Client: The target is a STAS domain-containing protein from a Myxococcales bacterium.

Target sequence: MNELDFKADEFEVAANRDGEELLLRTSGTADARVEPDLAALLDRVHVRVLGDGIRRVIVDLRELEFMNSSCFKGFVTWIVRVRRLPEPEQYHIRFRPSAQHHWQKRSLHAISYFGGELVTIEGT

Starting minibinder: NEEAERVLNQIMEVFNEFVQRGEELEEEEEEIGEEEFEEREARNKAEFRRRMPPLLQRLIEVMEQQ

Here is the predicted structure of the unmutated complex.
């Protein structure tokens, strides 16, 4: 879906819906310059998911080579927004990590605390 | 909301400390050895797990007041 896609010089997100799931494929390098754009993208994702009855968002990190720690602020905010929803409106967020980029493990471990049962990390 | 932003900044400080300490440990692994590395990594994870839950609870509460 075009409004959920994002492309900058070194960072891209491609969105693809499959039934009740929305896949966000991330790639490249997310540095501090894209933090506001990532936050805006996640806001558009949130609105679209609720509007379309999507039940799960998969964030595919397998091609993401680096993400600046400030960009995690966007994910924290997003996860807390979902957690504050009435229970029937809450949707699941699944992170799909890279086997090759071990730096992701520590960051994703941290992220999982914000979501409780609403967030899972594949392979853990 | 000014209080929510303040709590979020505290959360990000804890998050950044956890990531930075872990990266430093990985750079030192060959020098300190696998056993010492694993012990320090476990302490880093434990500190994160101790500090983060109350901050998350505060953020949720502050955001509900709006």

Consultant: Every structure and every effect on binding described here comes from computation rather than measurement.

Client: What does Phe18→Trp do in the binder's first helix?

Consultant: Predicted binding is essentially unchanged, so the starting design remains the parent sequence. Either ring lies against target Arg106, His109 and Ala110, and a new contact between binder Lys45 and target His109 brings no evident benefit.

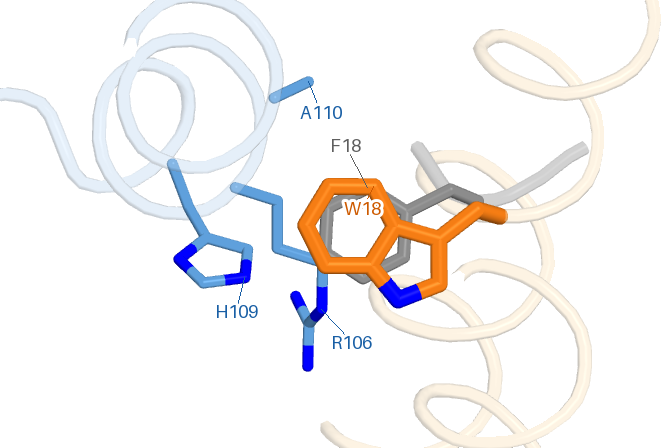
Phe18→Trp beside target Arg106, His109 and Ala110, with the old side chain gray, the new one orange and target residues blue. Each close-up shows one of several predicted models, with close polar atoms joined by dashes; the discussion ignores those that don't recur across predictions.

Client: And Glu41→Asp + Glu64→Met, in the second helix?

Consultant: The pair is predicted to be neutral and is not kept. The shorter Asp41 preserves the salt bridge to target Arg106, while either side chain at binder position 64 only grazes target Arg84.

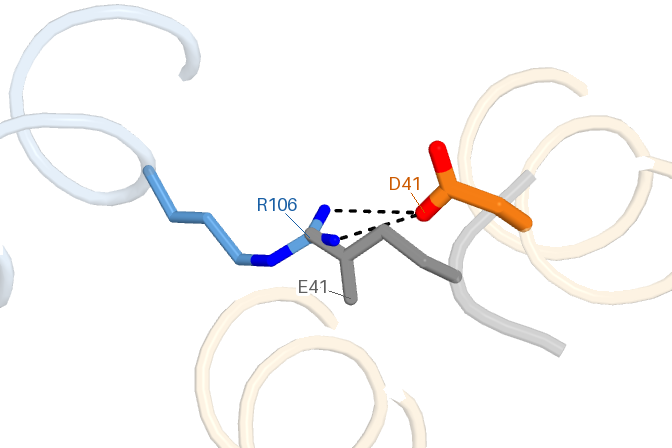
Glu41→Asp with target Arg106.

Client: What about Met52→Val, also in the second helix?

Consultant: It gives a predicted gain, and this variant becomes the parent sequence. Methionine meets only target Phe114, whereas valine meets Tyr113 too. Binder Phe48 also reaches target Phe114, although binder Met12 leaves target Phe72. A compact hydrophobic side chain may let this helix sit more snugly against the two rings.

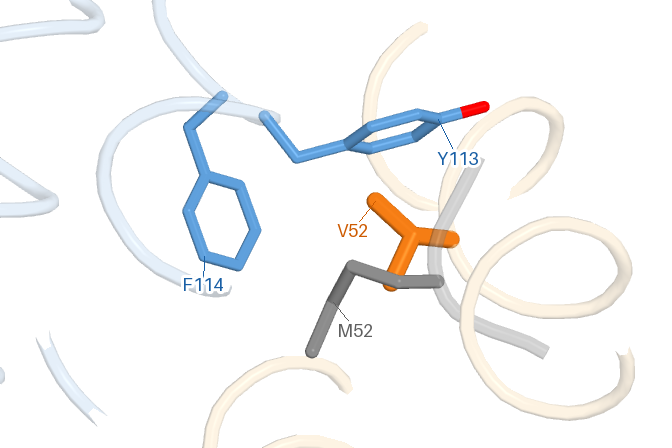
Met52→Val beside target Tyr113 and Phe114.

Client: How does Glu41→Leu fare?

Consultant: Predicted stability holds level, and the parent sequence stays. Leucine gives up the salt bridge and scarcely reaches target Arg106, while binder Met12 regains target Phe72. That salt bridge appears dispensable here.

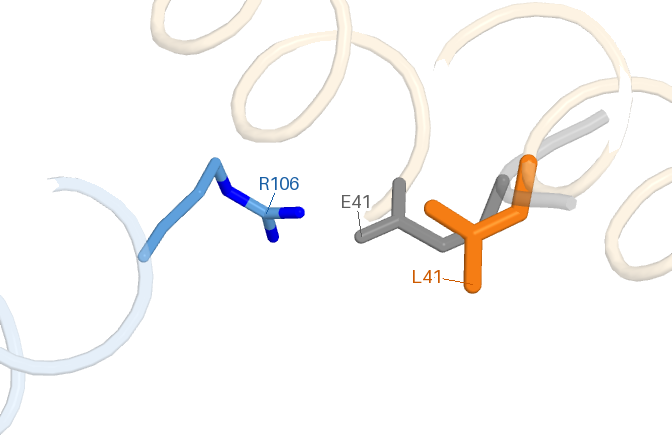
Glu41→Leu with target Arg106.

Client: What happens with Phe15→Ile + Leu56→His, one in each helix?

Consultant: Together they are predicted to stabilize the complex, and both enter the parent sequence. Binder Phe15 contacts target Phe72, Ser107, Ala110 and Ile111; the smaller isoleucine contacts Ala110 and Phe114. Binder His56 keeps leucine's contact with target Phe114 and adds Tyr113.

Binder Leu8, Met12 and Val19 pick up target Val76, Phe72 and Arg106, respectively, while binder Phe48 loses target Phe114. This suggests broad repacking, for which neither mutation can take sole credit.

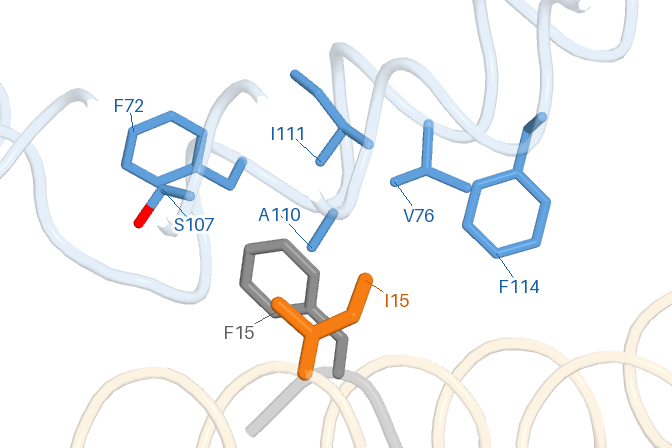
Phe15→Ile among target Phe72, Val76, Ser107, Ala110, Ile111 and Phe114.

Client: And Ile15→Thr + Glu23→Asp, both in the first helix?

Consultant: That is a large predicted loss, so neither is kept. Threonine trades target Ala110 and Phe114 for Phe72, and binder Leu8, Phe18 and Val19 also lose packing. Binder Asp23 forms a salt bridge with target Arg106, which glutamate only brushes. A polar hydroxyl in a hydrophobic patch plausibly outweighs that bridge, though the two effects are not separated.

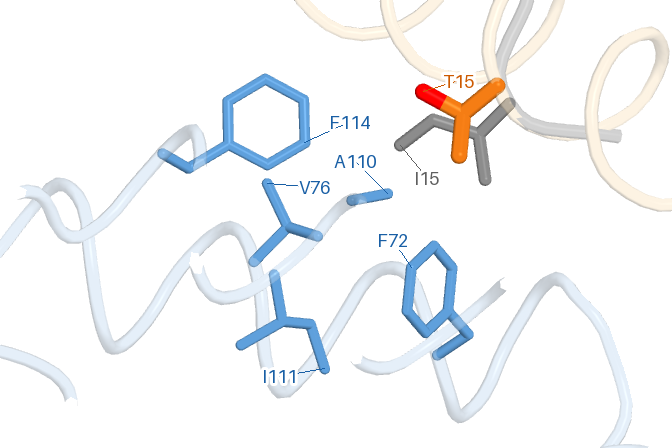
Ile15→Thr among target Phe72, Val76, Ala110, Ile111 and Phe114.

Client: What comes of Asn9→Lys + Glu41→Ser?

Consultant: This variant is predicted to destabilize the complex and is dropped. The binder's first helix loses Asn9's hydrogen bond to target Lys73, and its second loses the salt bridge to target Arg106. Neither replacement finds a lasting partner. Since Glu41→Leu is tolerated in an earlier parent sequence, suspicion falls on Asn9→Lys, which may bring like charges together.

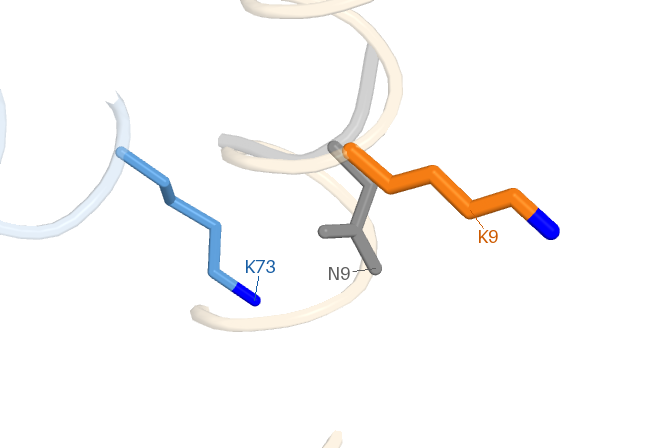
Asn9→Lys with target Lys73.

Client: How about Ile11→Glu + Met63→Glu?

Consultant: A large predicted loss rules the pair out. In the binder's first helix, Glu11 still lies against target Phe114, putting a charge where a hydrocarbon was. Near the end of the second, Glu63 forms salt bridges with target Arg83 and Arg84, replacing methionine's packing against Val80 and Arg84 and its backbone hydrogen bond to Arg84.

The binder also shifts, and its Glu5 and Leu8 let go of target Lys73. The new salt bridges apparently cannot make up for the disturbed hydrophobic contacts.

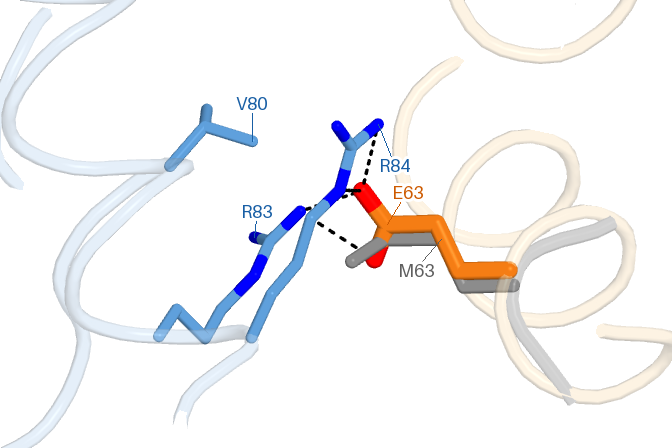
Met63→Glu near target Val80, Arg83 and Arg84, with the old binder laid onto the new pose.

Client: What does Ile60→Val change?

Consultant: It makes no appreciable predicted difference and is not adopted. In the parent sequence, this second-helix isoleucine has no persistent target contact, and valine only skims target Val80 and Arg84. Binder Met63 loses its backbone hydrogen bond and binder Glu5 nears the like charge of target Glu35, without evident cost.

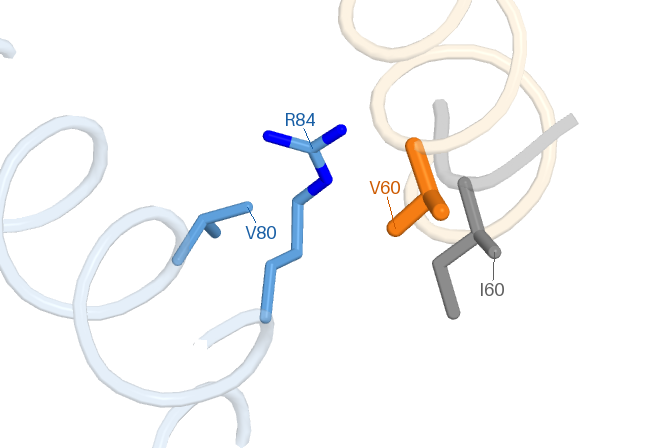
Ile60→Val near target Val80 and Arg84.

Client: And Phe37→Met?

Consultant: The prediction is flat, leaving the parent sequence as it is. Neither side chain at this second-helix position engages the target consistently, which probably explains the indifference.

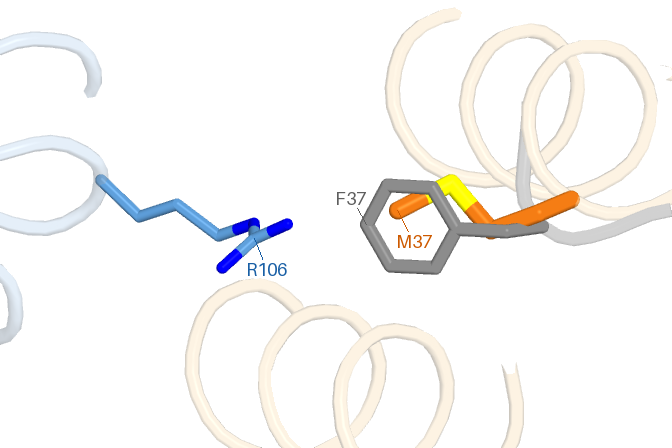
Phe37→Met with target Arg106.

Client: What is the effect of Leu8→Phe, in the first helix?

Consultant: It is predicted to destabilize the complex greatly, so leucine stays. The ring retains target Lys73 and Val76 and adds Thr77. However, binder Glu5 loses its salt bridge to target Lys73, binder Val19 leaves target Ser107, and binder Met63 loses its backbone hydrogen bond. The extra bulk may disturb how the whole binder sits.

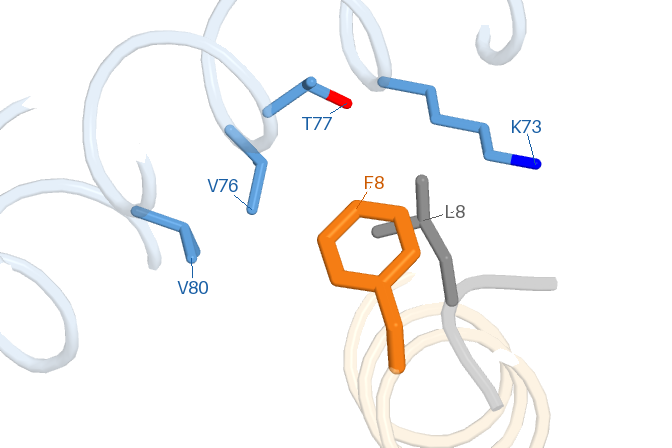
Leu8→Phe beside target Lys73, Val76, Thr77 and Val80.

Client: What about Ile15→Asp + His56→Val?

Consultant: The predicted loss is large, and both are discarded. The original binder residues cover target Ala110, Tyr113 and Phe114, but the variant cannot be placed reliably, so its contacts are unknown. Burying aspartate's charge is a plausible cause, though valine may contribute.

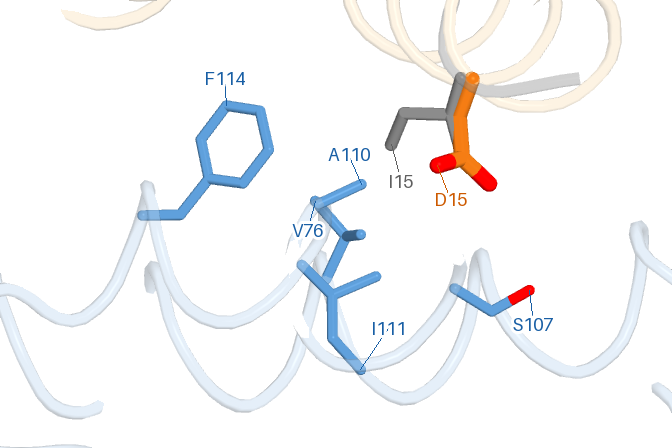
Ile15→Asp near target Val76, Ser107, Ala110, Ile111 and Phe114, with the variant laid onto the earlier design's pose.

Client: And Ile15→Arg alone?

Consultant: It too brings a large predicted loss, and isoleucine remains. No trustworthy binding arrangement emerges to replace the packing against target Ala110 and Phe114. This single mutation supports the inference that the patch accommodates a long, charged side chain poorly.

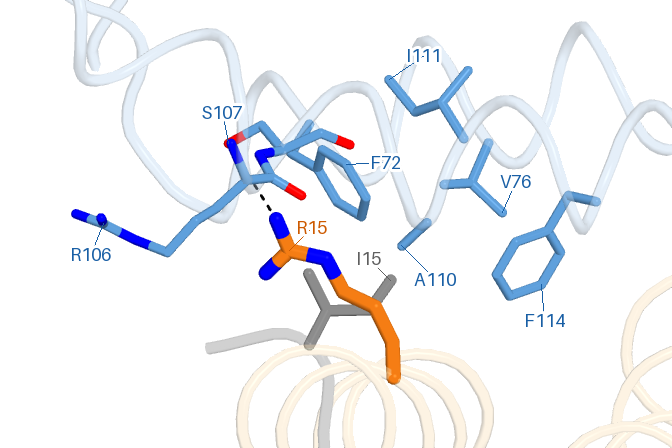
Ile15→Arg with target residues including Phe72, Ala110, Ile111 and Phe114.

Client: How does Leu8→Glu compare with the parent sequence?

Consultant: It is a predicted loss and is set aside. Glutamate still touches target Lys73 and hydrogen-bonds to Thr77, but gives up Val76. Binder His56 loses target Tyr113, while binder Met12 gains target Ser69. The polar contact seems a poor substitute for leucine's hydrophobic fit.

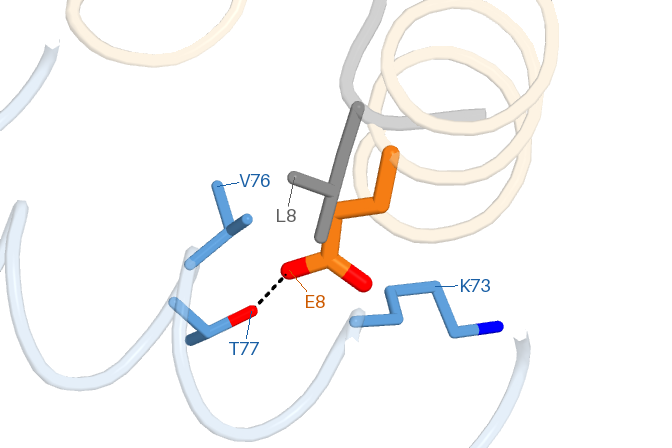
Leu8→Glu beside target Lys73, Val76 and Thr77.

Client: What does Met12→Ile do?

Consultant: This mutation is predicted to stabilize the complex and joins the parent sequence. Isoleucine holds target Phe72 and Lys73 and adds Ser69. Along the same binder helix, Ile15 reaches target Phe72 and Asn16 hydrogen-bonds to target Ser69. The branched side chain may seat this helix better, even though binder Leu59 leaves target Val80 and binder Met63 loses its backbone hydrogen bond.

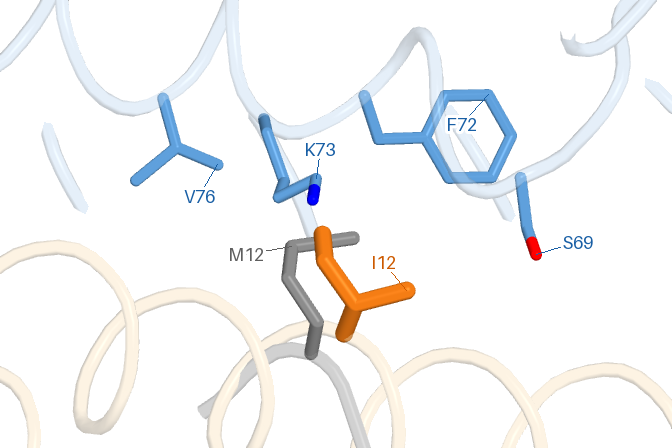
Met12→Ile beside target Ser69, Phe72, Lys73 and Val76.

Client: And Lys45→Glu, in the second helix?

Consultant: The charge reversal yields a predicted gain and is carried forward. Lysine has no stable partner on the target, whereas glutamate rests against target His109 and hydrogen-bonds to it. A carboxylate can accept a hydrogen bond from the histidine ring, which likely accounts for the benefit.

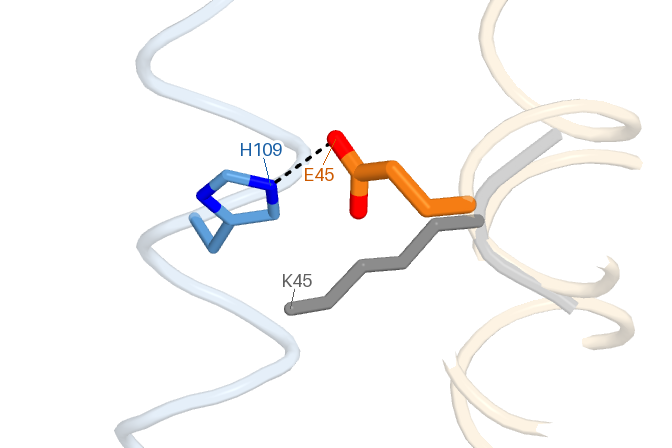
Lys45→Glu with target His109.

Client: Which design comes out best overall?

Consultant: The one carrying Met12→Ile + Phe15→Ile + Lys45→Glu + Met52→Val + Leu56→His. It shows a large predicted gain over the start, with a confidently modelled interface.

Final sequence: NEEAERVLNQIIEVINEFVQRGEELEEEEEEIGEEEFEEREARNEAEFRRRVPPLHQRLIEVMEQQ

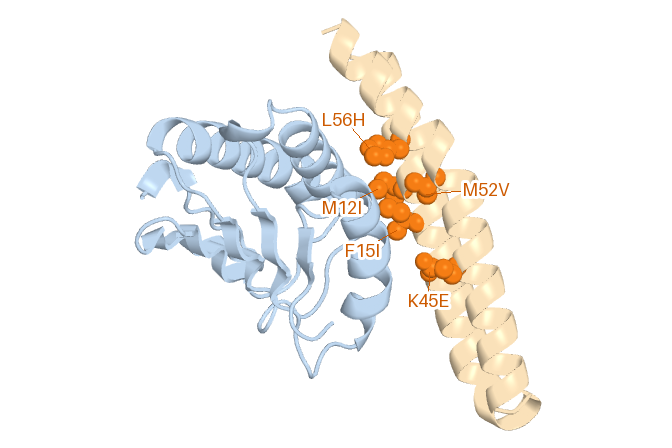
The final complex, with the target pale blue, the binder pale orange and side chains that differ from the start as orange spheres.

Client: What does this target want from a binder?

Consultant: The predictions favor medium-sized hydrophobic side chains on the binder's first helix: Leu8, Ile11, Ile12 and Ile15, facing target Phe72, Lys73, Val76, Ala110 and Phe114. On the second, they favor Phe48, a compact Val52 and His56 around target Tyr113 and Phe114, although histidine's predicted benefit appears only alongside Ile15.

Around that core, they favor matched polar partners, most clearly binder Glu45 for target His109. Binder Glu5 and Asn9 also meet target Lys73, binder Asn16 meets target Ser69, and binder Glu26 and Glu41 meet target Arg106. Binder positions 18, 37, 41, 60 and 64 tolerate some change without predicted gain.

In the binder, the predictions disfavor an aromatic ring or an acid at position 8, polar or charged residues at 15, acids at 11 and 63 together, and Lys9 paired with Ser41. An added salt bridge or hydrogen bond appears to help only when the hydrophobic core stays intact.